# Reading a minibinder interface on Cys-tRNA(Pro)/Cys-tRNA(Cys) deacylase

The surface covered by this binder is a patchwork of strands, loops and short helical stretches, where hydrophobic side chains lie among charged ones and exposed backbone offers hydrogen bonds. It belongs to the Cys-tRNA(Pro)/Cys-tRNA(Cys) deacylase of Gammaproteobacteria. The 81-residue minibinder meets it mainly through helix 2, helix 3 and the C-terminal tail.

Target sequence: MTPAIVTAQRAGIVFQVHEYQHDPAAESYGEEAAAALGLDPACVFKTLLVSLSGHKSPLAVAVLPVSHRLSLKAIAKALGAKKADMADPKAAERSSGYVVGGISPLGQKKALPTVIDSSAEALPQINVSAGRRGLEIELAPADLARLTRGIFAPLITE

Starting binder sequence: NGEHKEEDREDVREASRRIRELFEKIERLGYIDEEIKREVMDVYSDALHIYKRADRRGRDIEELEELMDELEKLMQDTLYG

This is the structural model for those sequences.
């Protein structure tokens, strides 16, 4: 039981947990998850932390499709920050309570501003890490936004 | 402030060198496994500290910034998935 799964259970939302055997040689964790579970990569989302300048919170969470890259300018704009950078990976692990490659947007140790890429709104379900490599949680994007107090905004680069 | 200028310059050069060497290593190996991903995280974390300090002090960071942008793309393609 990960903190992410406990959070979803306690919230009483509809969700499913998917497990697959993680390959340590896999280059992309999210593409591995999509392939292993037979999922469209557009419905598999990765979670990363950014550091913010000119904002009340020093960190924020981005949730976006595994097949795309985060636009740092876009998340800064969405949160009204002056600038965003990729978070120090060590700070991301300390803040979230997860290891990089398995960070869930759910059940993090510290509550952070969260932005979910707007492509999620068109999907009935999305998959995010459930808190470790080889473990995914499938849930409605609206439930994810509610549980994280997150907003939807365009986050991806083309 | 002036007395830190030479230290900052050396730190920026070292951070840039570590990133270049990491990319050369990845190219030679032809793969990125968990051990390389950990090294990427360590090199990026160290470079980020140096970058933010040097930027705040108005130092020349253009090359380091370009190298970090490329490393961030790699991290997004591999570590954050």

All structures and outcomes here come from computation, and none is measured in an experiment. Each variant is built on and compared with the current lead, the best design up to that point.

## Helix 2

Binder Ser45 hydrogen-bonds to target Asp88 and rests against target Lys90. What does S45E do?

Result: The variant scores below the starting design. Glutamate forms a salt bridge with Lys90, but replaces the hydrogen bond to Asp88 with a close pairing of negative charges. Repulsion and added bulk probably outweigh the new attraction.

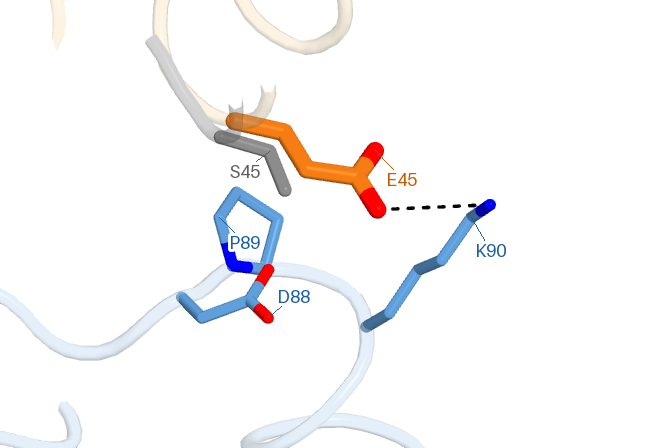
S45E, with the old side chain in gray, the new one in orange, and target Asp88, Pro89 and Lys90 in blue. Here and below, any dashes link polar atoms that lie close in one sampled model; the description keeps to bonds found in a majority of the models.

How does an uncharged side chain fare at the same position, in S45L?

Result: The predicted effect is strongly negative. The binder cannot be placed reliably, so there are no new contacts to read. Leucine is larger than serine and its side chain cannot hydrogen-bond to target Asp88, suggesting that the site prefers something small and polar.

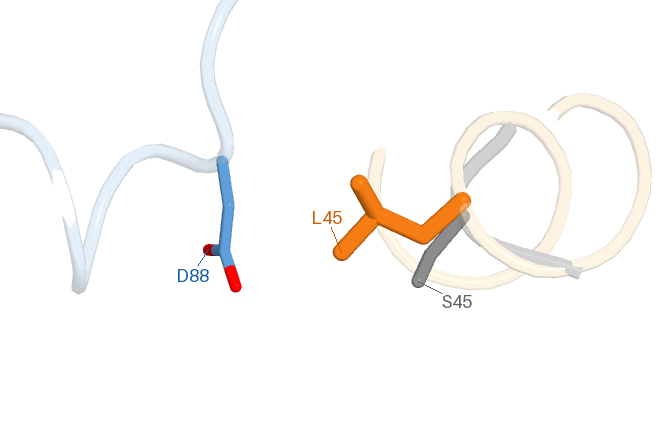
S45L near target Asp88, with the old binder overlaid on the new pose.

Earlier in helix 2, what follows from K37I?

Result: This mutation is predicted to impair binding. Binder Lys37 donates hydrogen bonds to the backbone of target Ala26 and Glu27, whereas isoleucine keeps only the contact with target Tyr29. The binder shifts, gaining a salt bridge from its Arg38 to target Glu93 but losing contacts through its Ile32 and Glu34. The lysine appears to anchor this end of the helix.

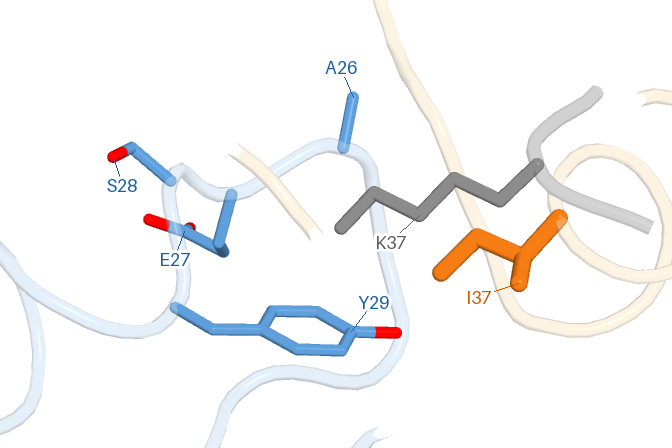
K37I beside target Ala26, Glu27, Ser28 and Tyr29.

What happens when two distant helix 2 positions change together, in E34H+L48E?

Result: The pair scores far below the current lead. Beforehand, binder Glu34 meets target His22, Pro24 and Arg133, and binder Leu48 lies against target Asp88. Afterwards, no dependable binding arrangement emerges. A new negative charge near Asp88 is a plausible cause, but the two mutations cannot be separated.

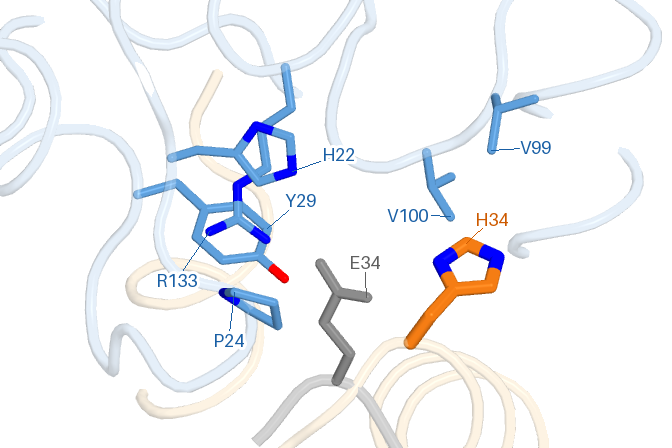
E34H among target His22, Pro24, Tyr29 and Arg133.

## Where the helices meet target Arg69 and Asp88

On helix 3, binder Lys73 sits close to target Arg69. What is the effect of K73Q?

Result: Predicted binding is essentially unchanged. Glutamine removes a pairing of positive charges and hydrogen-bonds to Arg69. The contacts do not explain why this brings no gain, and lysine stays.

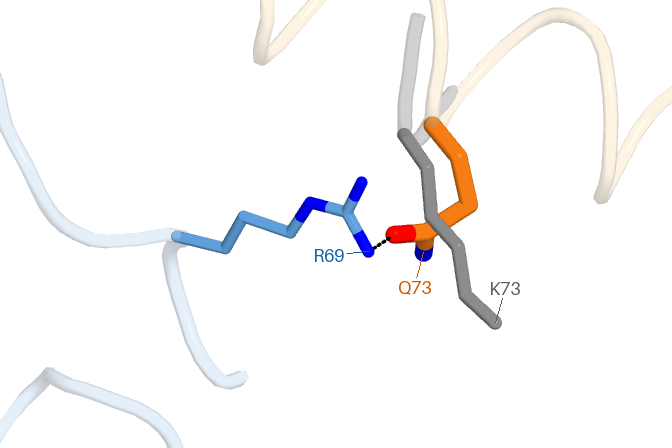
K73Q next to target Arg69.

Back on helix 2, how does L48F compare?

Result: L48F is predicted to improve binding and joins the current lead. Phenylalanine keeps leucine's contact with target Asp88 and also reaches target Ser51. Elsewhere, binder Tyr44 gains a hydrogen bond to the backbone of target Met86, binder Glu34 gains one to target Tyr29, and binder His49 touches Asp88. The broad ring may seat the whole helix more snugly.

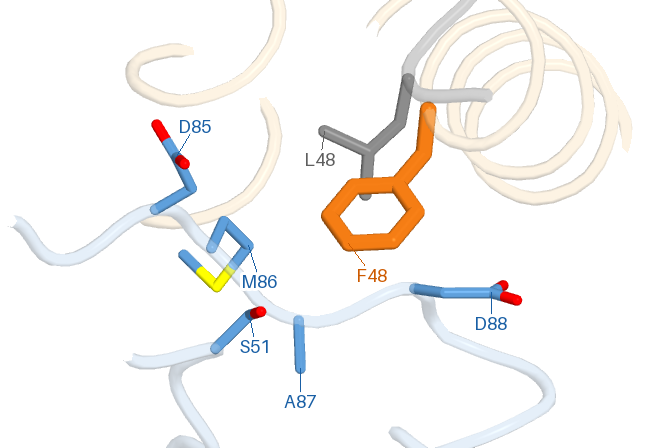
L48F with target Ser51, Asp85, Met86 and Asp88.

## The tail and helix 2

The binder ends in Gly81, which only grazes the target. What does G81K change?

Result: The variant scores about level with the current lead and is not kept. Lys81 lies against target Ser28, and its backbone hydrogen-bonds with target Ser28, Tyr29 and Gly30. Losses elsewhere may cancel these gains, including the salt bridge between binder Glu34 and target Arg133.

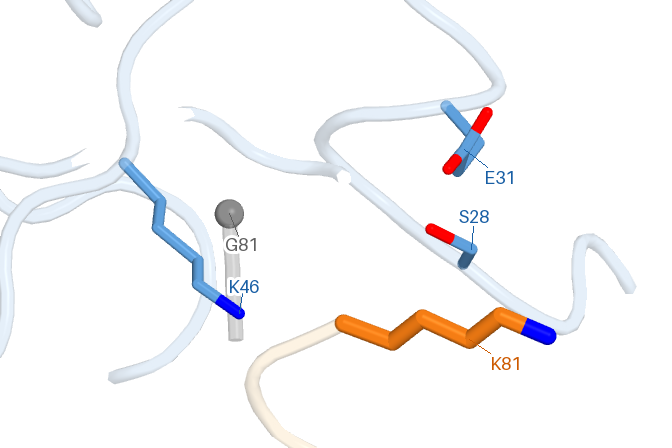
G81K near target Ser28, Glu31 and Lys46, with the old binder superimposed on the new pose.

How does S45R+G81Y, which enlarges one side chain in helix 2 and one in the tail, turn out?

Result: Its predicted effect is negative. Binder Tyr81 makes extensive contacts, including hydrogen bonds to target Tyr20 and Glu136. Binder Arg45 touches target Asp88 but lacks serine's hydrogen bond. That loss fits the earlier results at position 45, although neither mutation is tested alone.

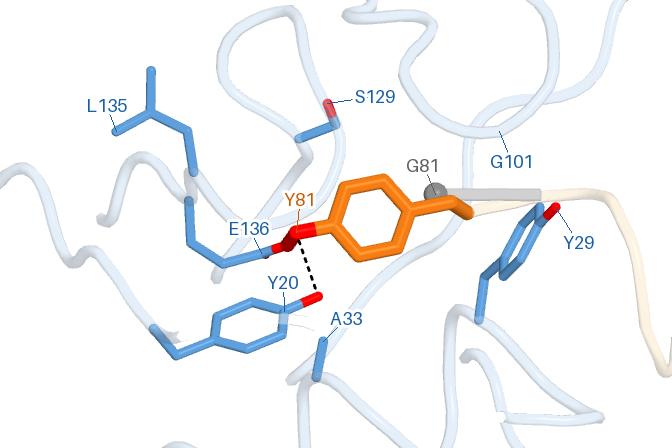
G81Y surrounded by target Tyr20, Tyr29, Ser129 and Glu136.

Binder Glu34 now has a hydrogen bond to target Tyr29 and a salt bridge to target Arg133. What does E34V do?

Result: The predicted effect is neutral, so glutamate remains. Valine gives up both polar interactions while staying against target Pro24. Binder Lys37 picks up a hydrogen bond to Tyr29, which may compensate.

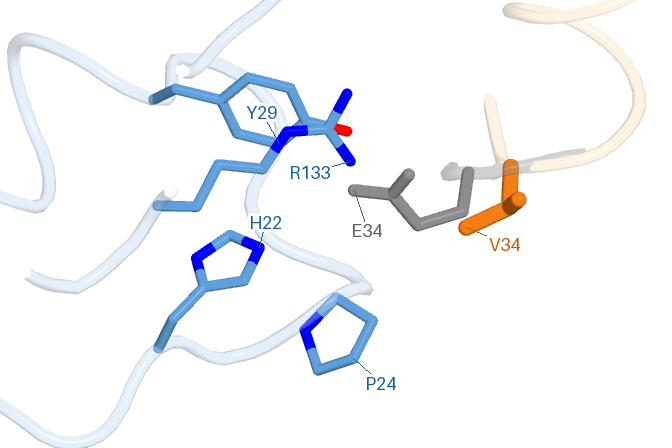
E34V facing target His22, Pro24, Tyr29 and Arg133.

What comes of placing two aromatic rings in the middle of helix 2, with M41F+S45W?

Result: Together they are predicted to impair binding severely. In the current lead, binder Met41 nestles against target Pro89 and Val100, and binder Ser45 bonds to target Asp88. The variant yields no trustworthy model of the complex. Crowding is a reasonable guess, but either ring could be responsible.

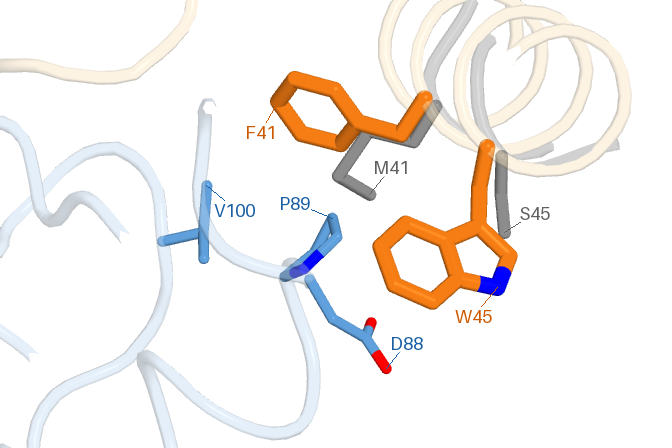
M41F+S45W by target Asp88, Pro89 and Val100, with the old binder overlaid on the new pose.

Returning to binder position 34, where does E34I rank?

Result: It roughly ties with the current lead and is set aside. Isoleucine only brushes glutamate's partners, target Pro24, Tyr29 and Arg133, and binder Lys37 again bonds to Tyr29. Taken with E34V, this suggests that the salt bridge is dispensable, as solvent-exposed ones often are.

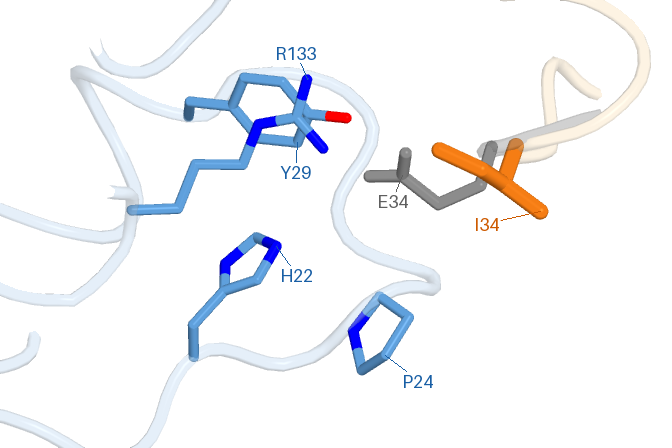
E34I alongside target His22, Pro24, Tyr29 and Arg133.

## The end of helix 3 and the flanking loops

I32L+T78V alters the loop before helix 2 and the end of helix 3. How does it score?

Result: There is no appreciable change, and neither mutation is carried forward. Both positions still touch target Glu27, and their backbone hydrogen bonds, to target Glu27 and Tyr29 respectively, persist. Similarly sized side chains probably leave these main-chain interactions undisturbed.

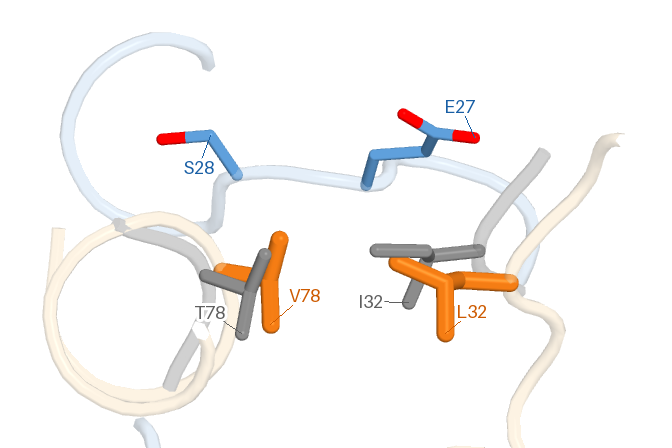
I32L+T78V around target Glu27 and Ser28.

Near the end of helix 3, what is the outcome of D77P?

Result: The variant scores far below the current lead. Binder Asp77 forms a salt bridge with target Arg69, while proline makes little contact with the target. Neighboring binder Gln76 also loses its backbone hydrogen bond to target Lys46. Proline lacks an amide hydrogen and restricts the backbone, so it may distort the helix as well as remove the charge.

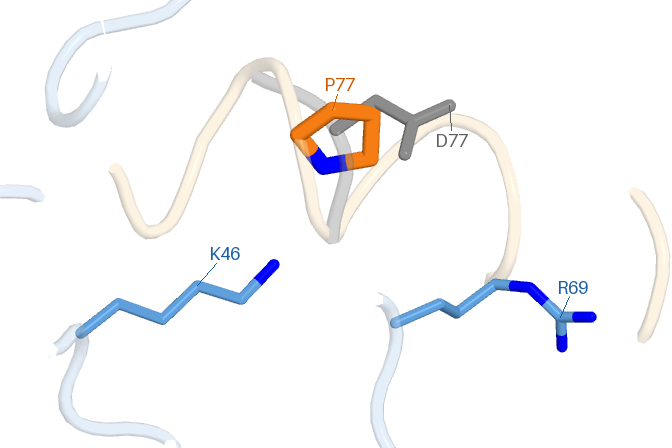
D77P with target Lys46 and Arg69.

What about F48Y+L79F, which adds a hydroxyl on helix 2 and a ring in the tail?

Result: A large negative effect is predicted. Binder Tyr48 hydrogen-bonds to target Ser51 where phenylalanine simply lay against it, and binder His49 loses touch with target Asp88. Binder Phe79 presses on target Tyr29 and Val100, which leucine hardly reaches. These contacts do not account for so large a drop, and neither mutation can be singled out.

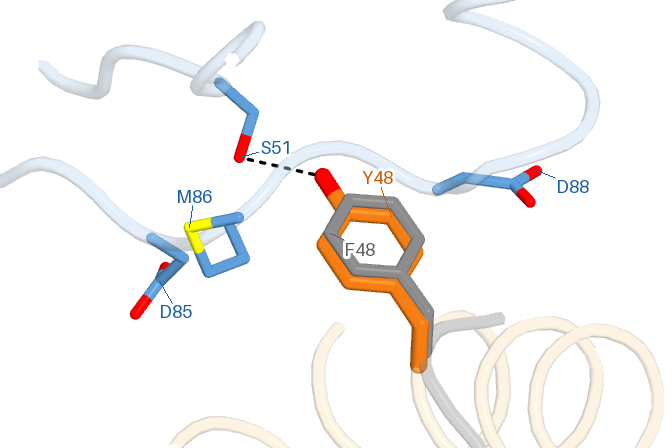
F48Y near target Ser51, Asp85, Met86 and Asp88.

D42A+G81K removes a negative charge from helix 2 and puts lysine at the C terminus. How does it fare?

Result: The pair scores above the current lead, and both mutations are kept. Binder Asp42 only skims target Lys90, and alanine has no lasting target contact. Binder Lys81, unlike glycine, forms a salt bridge with target Glu136 and hydrogen-bonds to target Ser129 and the backbone of target Thr47, Arg132 and Leu135. Such oxygen-rich surroundings suit a positive amino group.

G81K alone is neutral, however, and is modelled in a different position. D42A may help indirectly, but it is never tested alone, so the gain belongs to the combination.

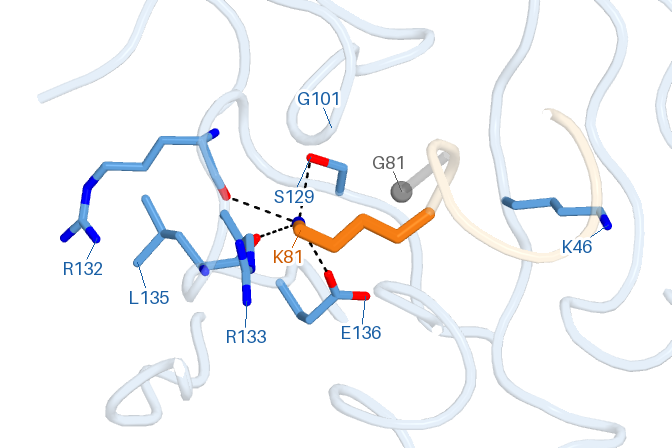
G81K among target Ser129, Arg132, Leu135 and Glu136.

## Helix 3 along the target strand

Binder Glu72 rests on target Met86. What does E72G do?

Result: The predicted effect is positive, and this variant becomes the current lead. The contacts do not show why: glycine scarcely reaches Met86, binder Asp69 comes close to the like-charged target Asp85, and binder Ile32 loses a backbone hydrogen bond. Removing a charge from beside a hydrophobic residue is one possible benefit.

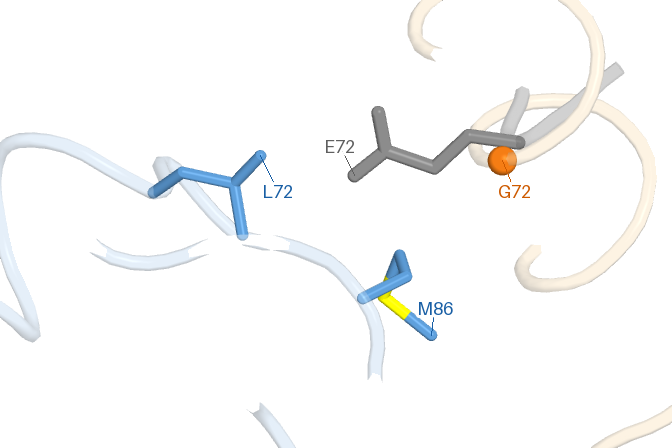
E72G beside target Leu72 and Met86.

Earlier in the same helix, how does E65M compare?

Result: It scores about the same as the current lead, so glutamate is retained. Methionine gives up a salt bridge with target Lys83 but also removes a repulsion with target Asp85, and these changes may offset each other. Binder Lys52 also loses its salt bridge to Asp85.

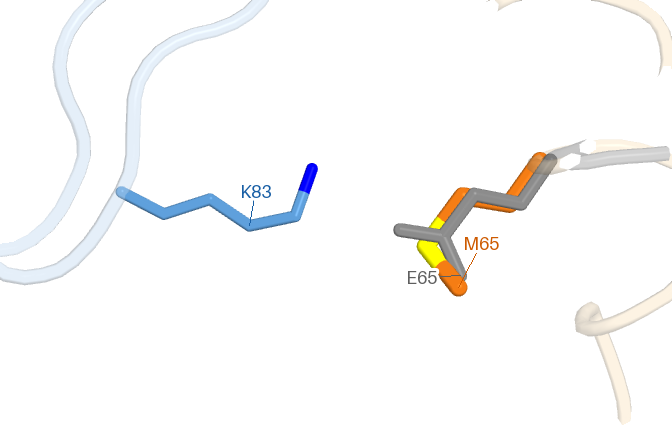
E65M next to target Lys83.

## The whole interface

The best design overall is L48F+D42A+G81K+E72G. It scores far above the starting design, and its interface is predicted with confidence.

Final binder sequence: NGEHKEEDREDVREASRRIRELFEKIERLGYIDEEIKREVMAVYSDAFHIYKRADRRGRDIEELEELMDELGKLMQDTLYK

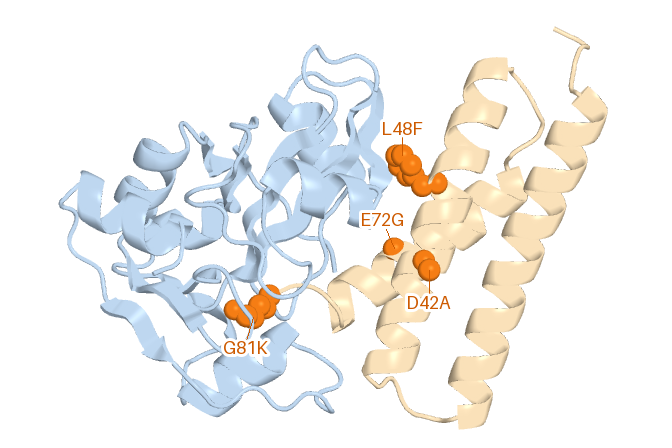
The final complex, with the target in pale blue, the binder in pale orange, and side chains that differ from the start as orange spheres.

On binder helix 2, the predictions favor lysine at 37 to reach the target backbone, a small hydrogen-bonding serine at 45 facing target Asp88, and phenylalanine at 48. Toward the C terminus, they favor aspartate at 77 opposite target Arg69, glycine over glutamate at 72, and lysine at 81 when paired with alanine at 42. Binder Met41, Tyr44, Met75, Gln76 and Tyr80 cover the hydrophobic patch around target Met86, Pro89 and Val100, though their individual contributions are untested.

Binder positions 32, 65, 73 and 78 tolerate the substitutions tried, and position 34 accepts valine or isoleucine. The predictions disfavor larger residues at 45, isoleucine at 37 and proline at 77, along with the combinations E34H+L48E and F48Y+L79F.